Mutating a minibinder against a bacterial four-helix bundle protein

The starting design is a 64-residue minibinder that lays two helices against the helices of its target, a bacterial four-helix bundle protein.

Starting design: SVRRDEERARRDLNRAAAALGRFLQRNGVEAENPDNPEYRRLDERLDRAIVRLAARIRRRRRRR

Target: MSEDETIQHGGRGQYKLEAWKASRALVKKIYLLTQSFPKEEMFGLTSQMRRAAVSIPSNIAEGAARAGNKEFAQFLNMARGSLSELETQLLIACDLAYIRSNDPVFDIVDHVSRLITGLHKTVRS

Predicted structure:
């Protein structure tokens, strides 16, 4: 039996890599998804959603660059806040019939949320 | 300037996303396939644009 899968999932480095990659995948999905929104949203909901999405990997990377766990945790809280803002905006997009309530983007949001939470636990010990 | 670099990165991201979006619209969701070289090129361009914009936002926040 290989030790690779268990060891790879047990440390902060693995959560950081996975959270970083998943948050980038979410940004890609949001940019593609909002291309179908009405052009009237260009400076409204589309712009807001795109900004919230990009803030997530930016905050993860910034926190990872800090020397202390307390600072890292603060940036992870900001990433979580940006994710919450984005989820609210996705629900608004559903209410406006721009996307369907079963869109795969919601699974991606949940996945990123779990990874950020896991990473946050590693810095809080 | 830091602000102009970020604006340029944001424009590049918009263009990369539009290019991939047009490709998928023309070719259907089955073309979203890593074995398709055109899809891979467009997807990699989009990934790089995301990384660049995130880095520019970090530099702006750090204030020099």

On the binder's first helix, L13, A17 and L20 rest against target Y31 and L32. The second helix runs from a salt bridge with target K28, past target V27 and V54, to salt bridges with target E62. All structures and outcomes here are computed, and none has been confirmed by experiment.

Binder N14, on the first helix, hydrogen-bonds to target R50, while V51, on the second, rests against target R24. If we introduce N14Q and V51G together, should we expect the binder to improve?

No, expect a decline. Glutamine only grazes target Y31 and R50, and glycine hardly reaches target R24, although binder D47 gains a backbone hydrogen bond there. Lost contacts or glycine's poor helix propensity could be responsible, and the two mutations cannot be separated.

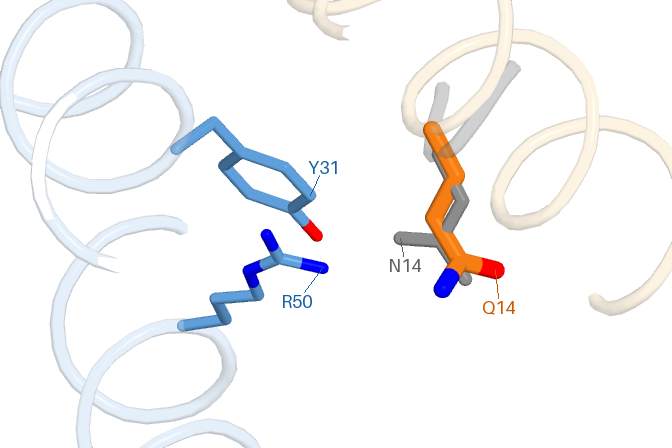
N14Q near target Y31 and R50, with the old side chain gray, the new one orange and target residues blue. The close-ups each come from a single predicted structure, whose polar contacts are dashed; the description keeps to bonds found in a majority of the models.

Binder I50 sits against target R24, V27 and K28. Would the I50L mutant be predicted to bind less well than the starting design?

Yes, weaker binding is predicted. Leucine keeps target R24 and V27 but gives up K28, which binder D47 now touches. Binder V51 and A54 lose their packing too. Since the two side chains are isomers, isoleucine's shape probably fits this patch better.

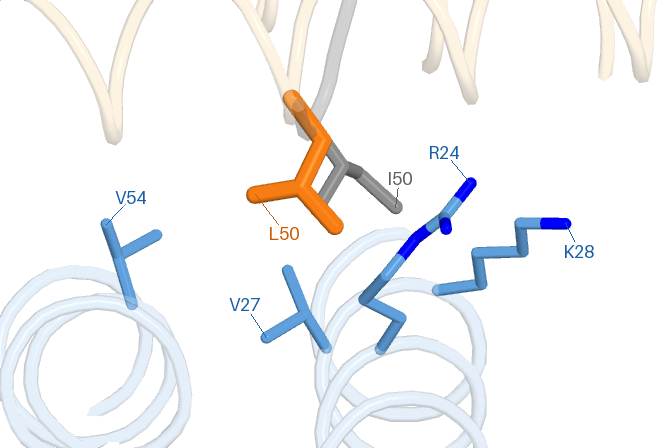
I50L among target R24, V27, K28 and V54.

Binder V51 leans on target R24. Is V51R likely to harm binding?

Yes, it is predicted to be harmful. Arginine reaches target W20 as well as R24, but brings its positive charge close to that of R24. The repulsion plausibly outweighs the added contact.

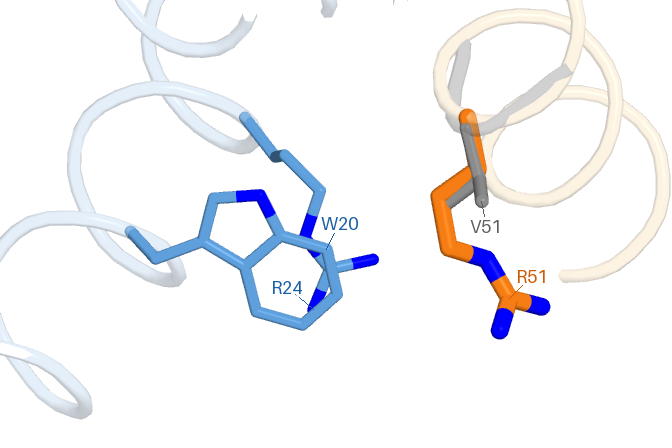
V51R beside target W20 and R24.

Binder A18, on the first helix, only brushes target Q35. What does A18R do to binding?

Nothing notable: predicted binding holds steady, and the starting design is kept. Arginine merely skims target Q35 and M42, which suggests a position at the rim of the interface.

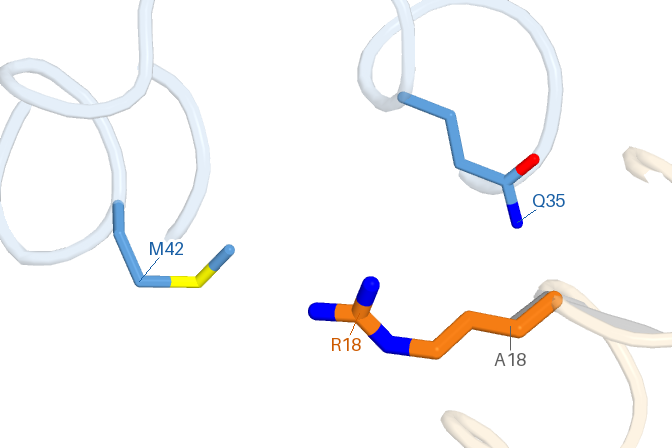
A18R with target Q35 and M42.

Near the end of the second helix, binder R61 hydrogen-bonds to target N59. How would R61V change the interaction?

It is predicted to weaken it. Valine makes no lasting contact with the target, presumably because its side chain is short and cannot donate a hydrogen bond.

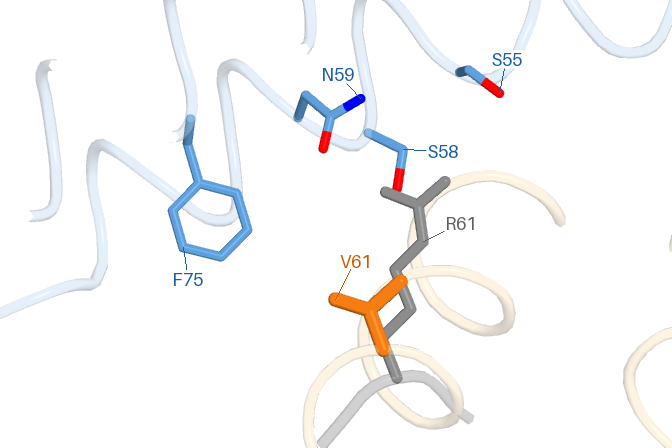
R61V with target S55, S58, N59 and F75.

On the second helix, binder L46 lies against target K28, and L53 against target V54. Should we expect an improvement from L46D with L53M?

No, expect a steep decline. The binder can no longer be placed on the target with confidence, so its new contacts are unknown. Putting a charge where leucine covered a lysine's hydrocarbon stem may be costly, but the methionine could also contribute.

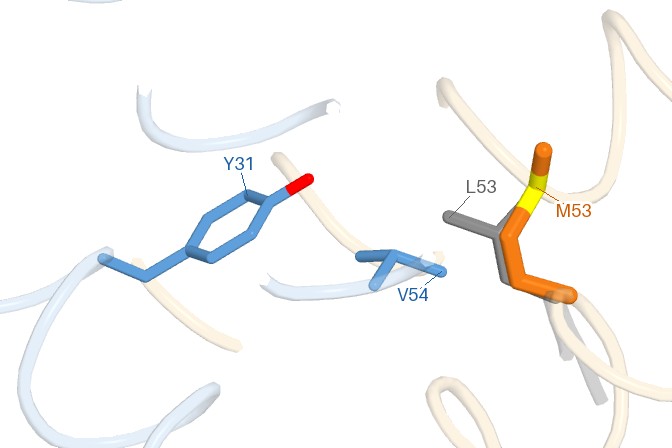
L53M with target Y31 and V54.

Binder R56 and R63, also on the second helix, have no steady partners on the target. Would weaker binding be expected from R56A with R63A?

No, better binding is expected, and this mutant becomes the best design so far. Neither alanine engages the target, so contacts do not explain the gain. Trimming positive charge may help an arginine-rich binder approach a site with several basic residues, but neither mutation can be credited alone.

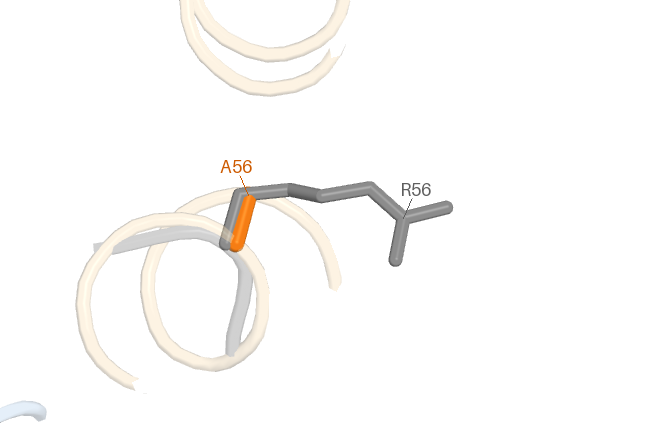
R56A, with no target residue near enough to be drawn.

On the first helix, binder G21 scarcely reaches target L32 and Q35. Is G21Y likely to be harmful?

No, it is predicted to benefit binding, and it is carried forward with the two alanines. Tyrosine settles against target Q35, although binder A17 loses its backbone hydrogen bond to that residue. The ring probably covers surface that glycine leaves bare, and replacing glycine may also steady the helix.

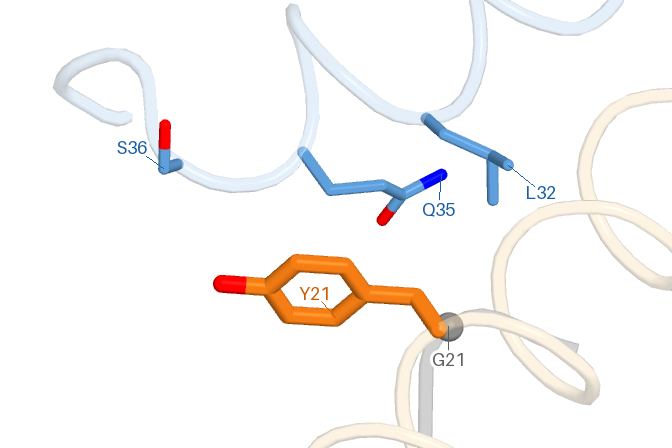
G21Y beside target L32, Q35 and S36.

Binder Y21 now rests on target Q35. What does Y21H do to binding?

It weakens predicted binding, so tyrosine stays. Histidine still lies against target Q35, so a change of partner is not the explanation. Its smaller, more polar ring may cover the same spot less effectively.

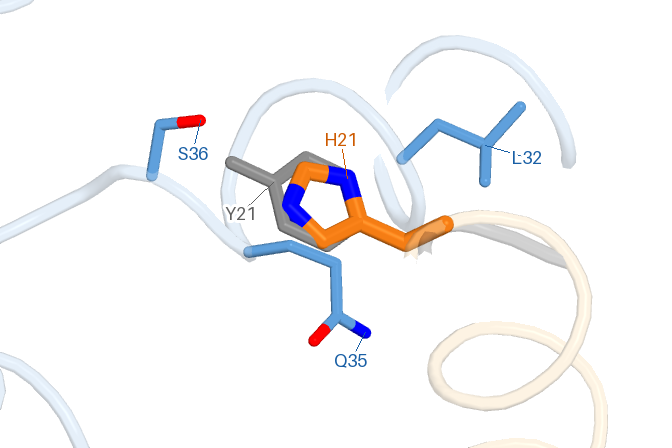
Y21H beside target L32, Q35 and S36.

Binder L53 makes a hydrophobic contact with target V54. How would L53I change the interaction?

It is expected to change little, and leucine is retained. Isoleucine keeps the contact with target V54, while binder I57 picks up target S58. This spot seems to accept either branching pattern.

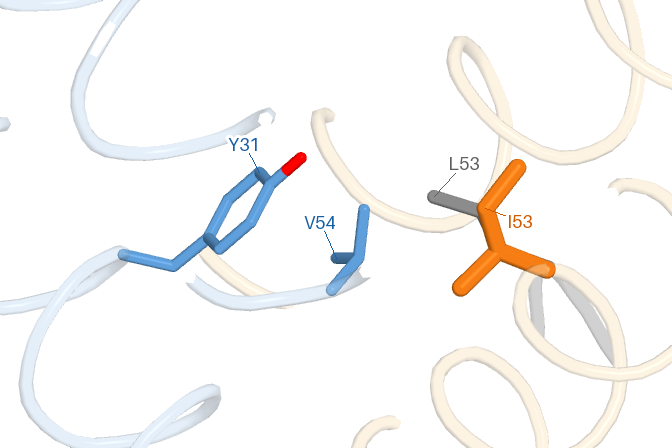
L53I with target Y31 and V54.

In the best design so far, binder V51 touches both target W20 and R24. If we introduce V51F, should we expect the binder to improve?

No, a decline is expected. Phenylalanine keeps target W20 but loses R24, and a hydrogen bond gained between binder N14 and target R50 does not compensate. Taken with the arginine result, this suggests that a compact side chain fits here better than a large one.

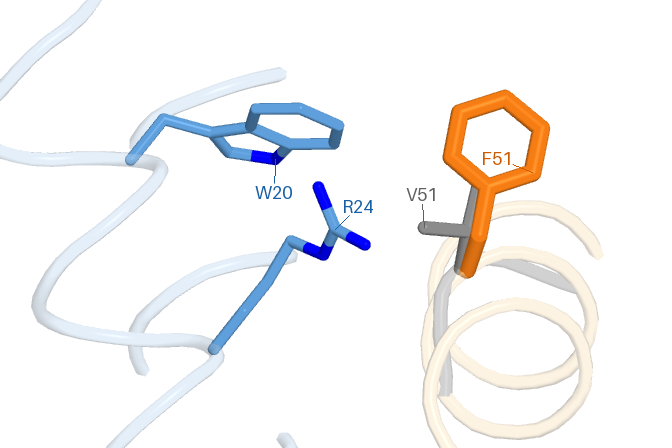
V51F next to target W20 and R24.

Binder A54, on the second helix, sits against target S58. Would the A54V mutant be expected to bind less well than the best design so far?

No, better binding is predicted, and the valine is kept. It meets target W20 and P57 as well as S58, apparently filling a partly hydrophobic space that alanine cannot. The gain comes even though binder R61 loses contact with target F75, and binder R62 its salt bridge to target E62.

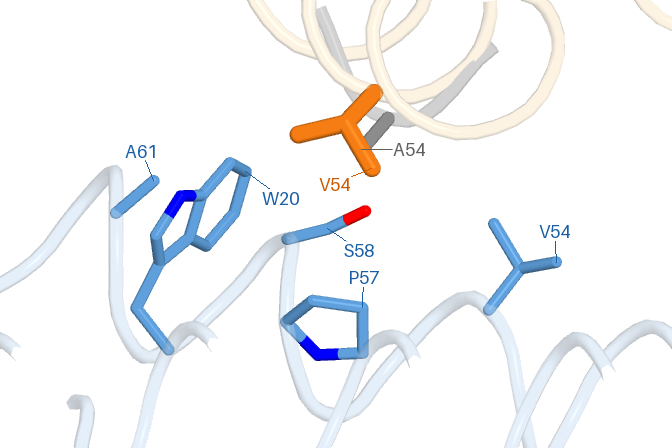
Binder A54V among target W20, V54, P57, S58 and A61.

On the first helix, binder L13 lies against target Y31. Is L13R likely to harm binding?

Yes, it is predicted to be very harmful, and no reliable bound arrangement emerges. There are no new contacts to inspect, but a long, charged side chain may be hard to accommodate beside target Y31 and V54.

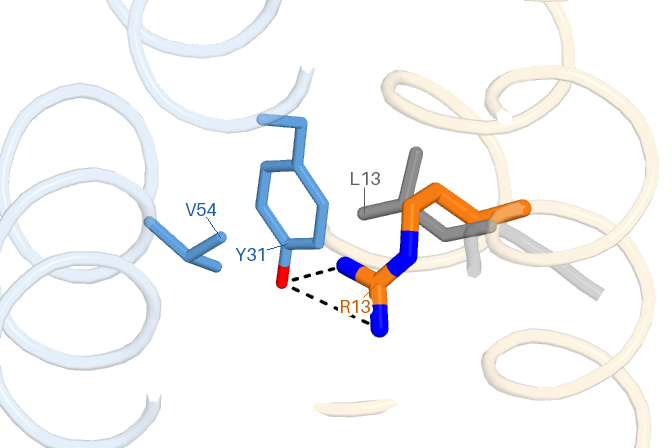
L13R with target Y31 and V54.

Binder N14 now only skims target Y31, Q35 and R50, while A17 sits against target Y31. What do N14R and A17M together do to binding?

They greatly weaken predicted binding. Arginine hardly touches target Y31 and R50. Methionine contacts target Y31 and L32, and binder L20 loses its hold on L32. New contacts from binder Y21 to target L32 and from binder D47 to target K28 do not rescue the mutant. Crowding by methionine or repulsion from target R50 could be at work, but this pair alone cannot tell us which.

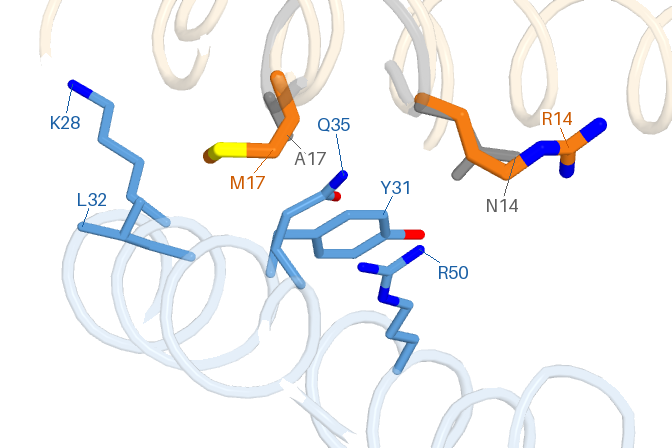
A17M and N14R with target K28, Y31, L32, Q35 and R50.

Binder L13 still rests on target Y31. How would L13A change the interaction?

No meaningful change is predicted, and leucine stays. Alanine also touches target Y31. Binder R10, N14 and I57 gain contacts with target R51, R50 and V54 respectively, while binder I50 loses target R24. Leucine's bulk seems dispensable, so arginine's failure here probably reflects its charge or length.

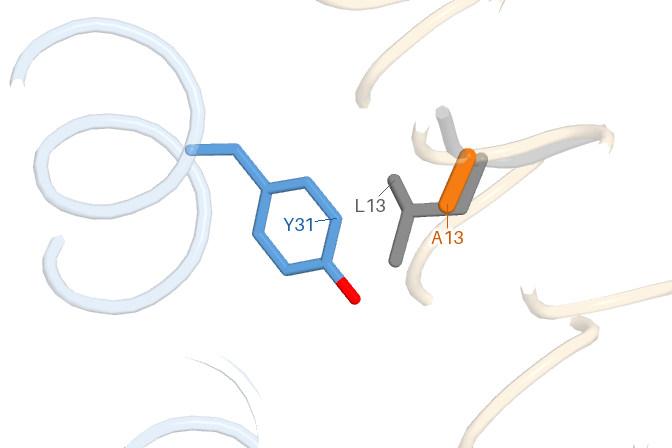
L13A beside target Y31.

Binder D43 forms a salt bridge with target K28, and L13 meets target Y31. Should we expect L13F with D43S to improve the binder?

No, expect a large decline. Phenylalanine reaches target V27 as well as Y31, but serine only brushes target K28. The missing salt bridge is a plausible cause, as is crowding by the ring, and neither mutation is tested alone.

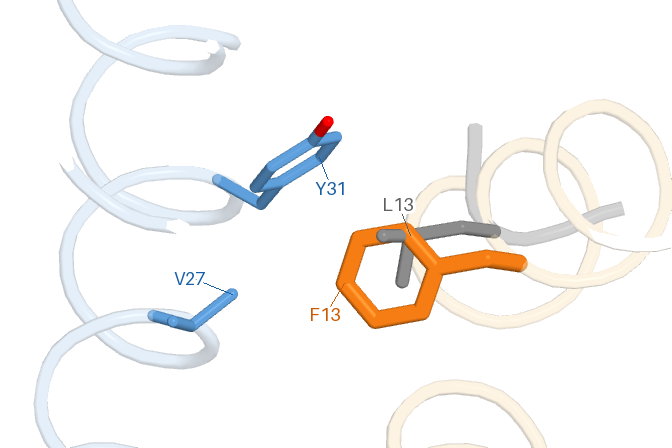
L13F with target V27 and Y31.

Binder L20 and Y21 cover target L32 and Q35, respectively. Would weaker binding be expected from L20V with Y21L?

Yes, binding is predicted to weaken. Both positions keep their partners, and binder N14 even gains hydrogen bonds to target Q35 and R50, so the contacts offer no clear explanation. Either smaller side chain, or both, may bury less surface.

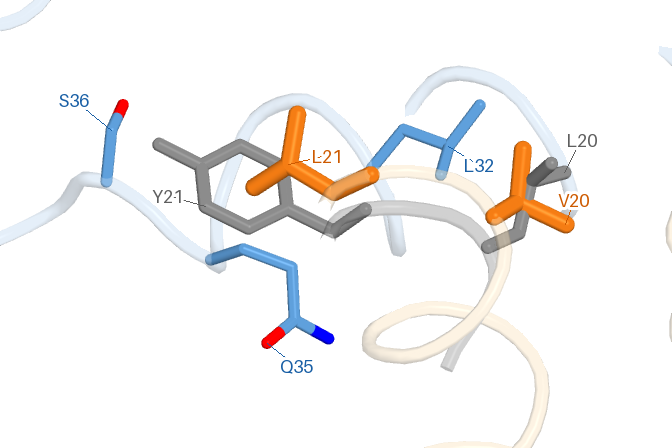
Y21L and L20V with target L32, Q35 and S36.

Binder A17 is tucked against target Y31. Is A17M on its own likely to be harmful?

Yes, predicted binding falls sharply, even without N14R. Methionine spreads over target K28, Y31, L32 and Q35, and binder Y21 again takes over target L32 from L20. Binder D47 and R62 gain salt bridges to target K28 and E62. Despite these additions, the larger side chain probably disrupts a close fit that alanine allows.

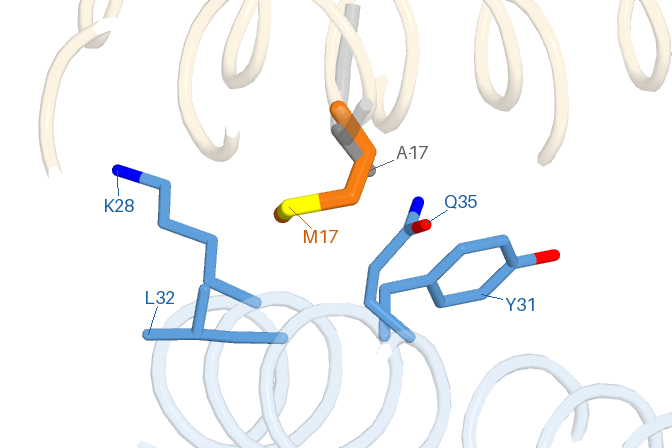
A17M among target K28, Y31, L32 and Q35.

The best design overall carries G21Y, A54V, R56A and R63A. It is predicted to bind far better than the starting design, with a confidently modelled interface.

Final design: SVRRDEERARRDLNRAAAALYRFLQRNGVEAENPDNPEYRRLDERLDRAIVRLVAAIRRRRRAR

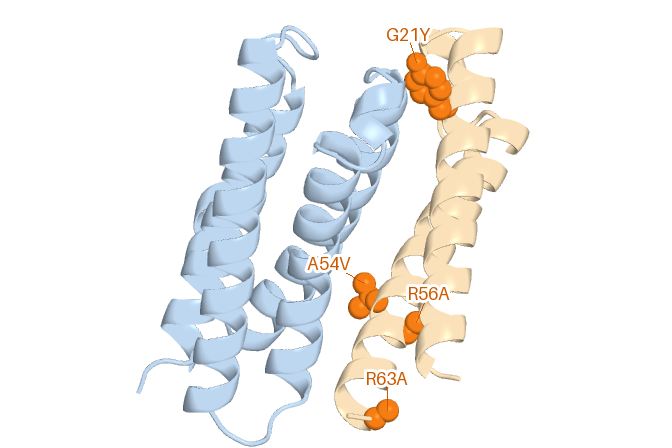
The final complex, with the target pale blue, the binder pale orange and side chains that differ from the start as orange spheres.

Against this target, the predictions favor a first helix that fits closely over target Y31, L32 and Q35, with a small alanine at binder position 17, leucine at 20 and tyrosine at 21. Position 13 accepts leucine or alanine. On the second helix they favor a branched hydrophobic strip: isoleucine at 50, valine at 51, leucine or isoleucine at 53, and valine at 54 to reach target W20 and P57.

Polar contacts flank that strip, with binder D43 and D47 pairing with target K28 and R24, binder R58 with target E62, and binder R61 with target N59. Binder D43 and L46 look worth keeping, though each is changed only alongside another mutation, and the outlying positions 56 and 63 do better as a pair of alanines than as arginines. The predictions argue against bulk at binder positions 17 and 51, arginine at 13, and trading the long polar side chain at 61 for a short hydrophobic one.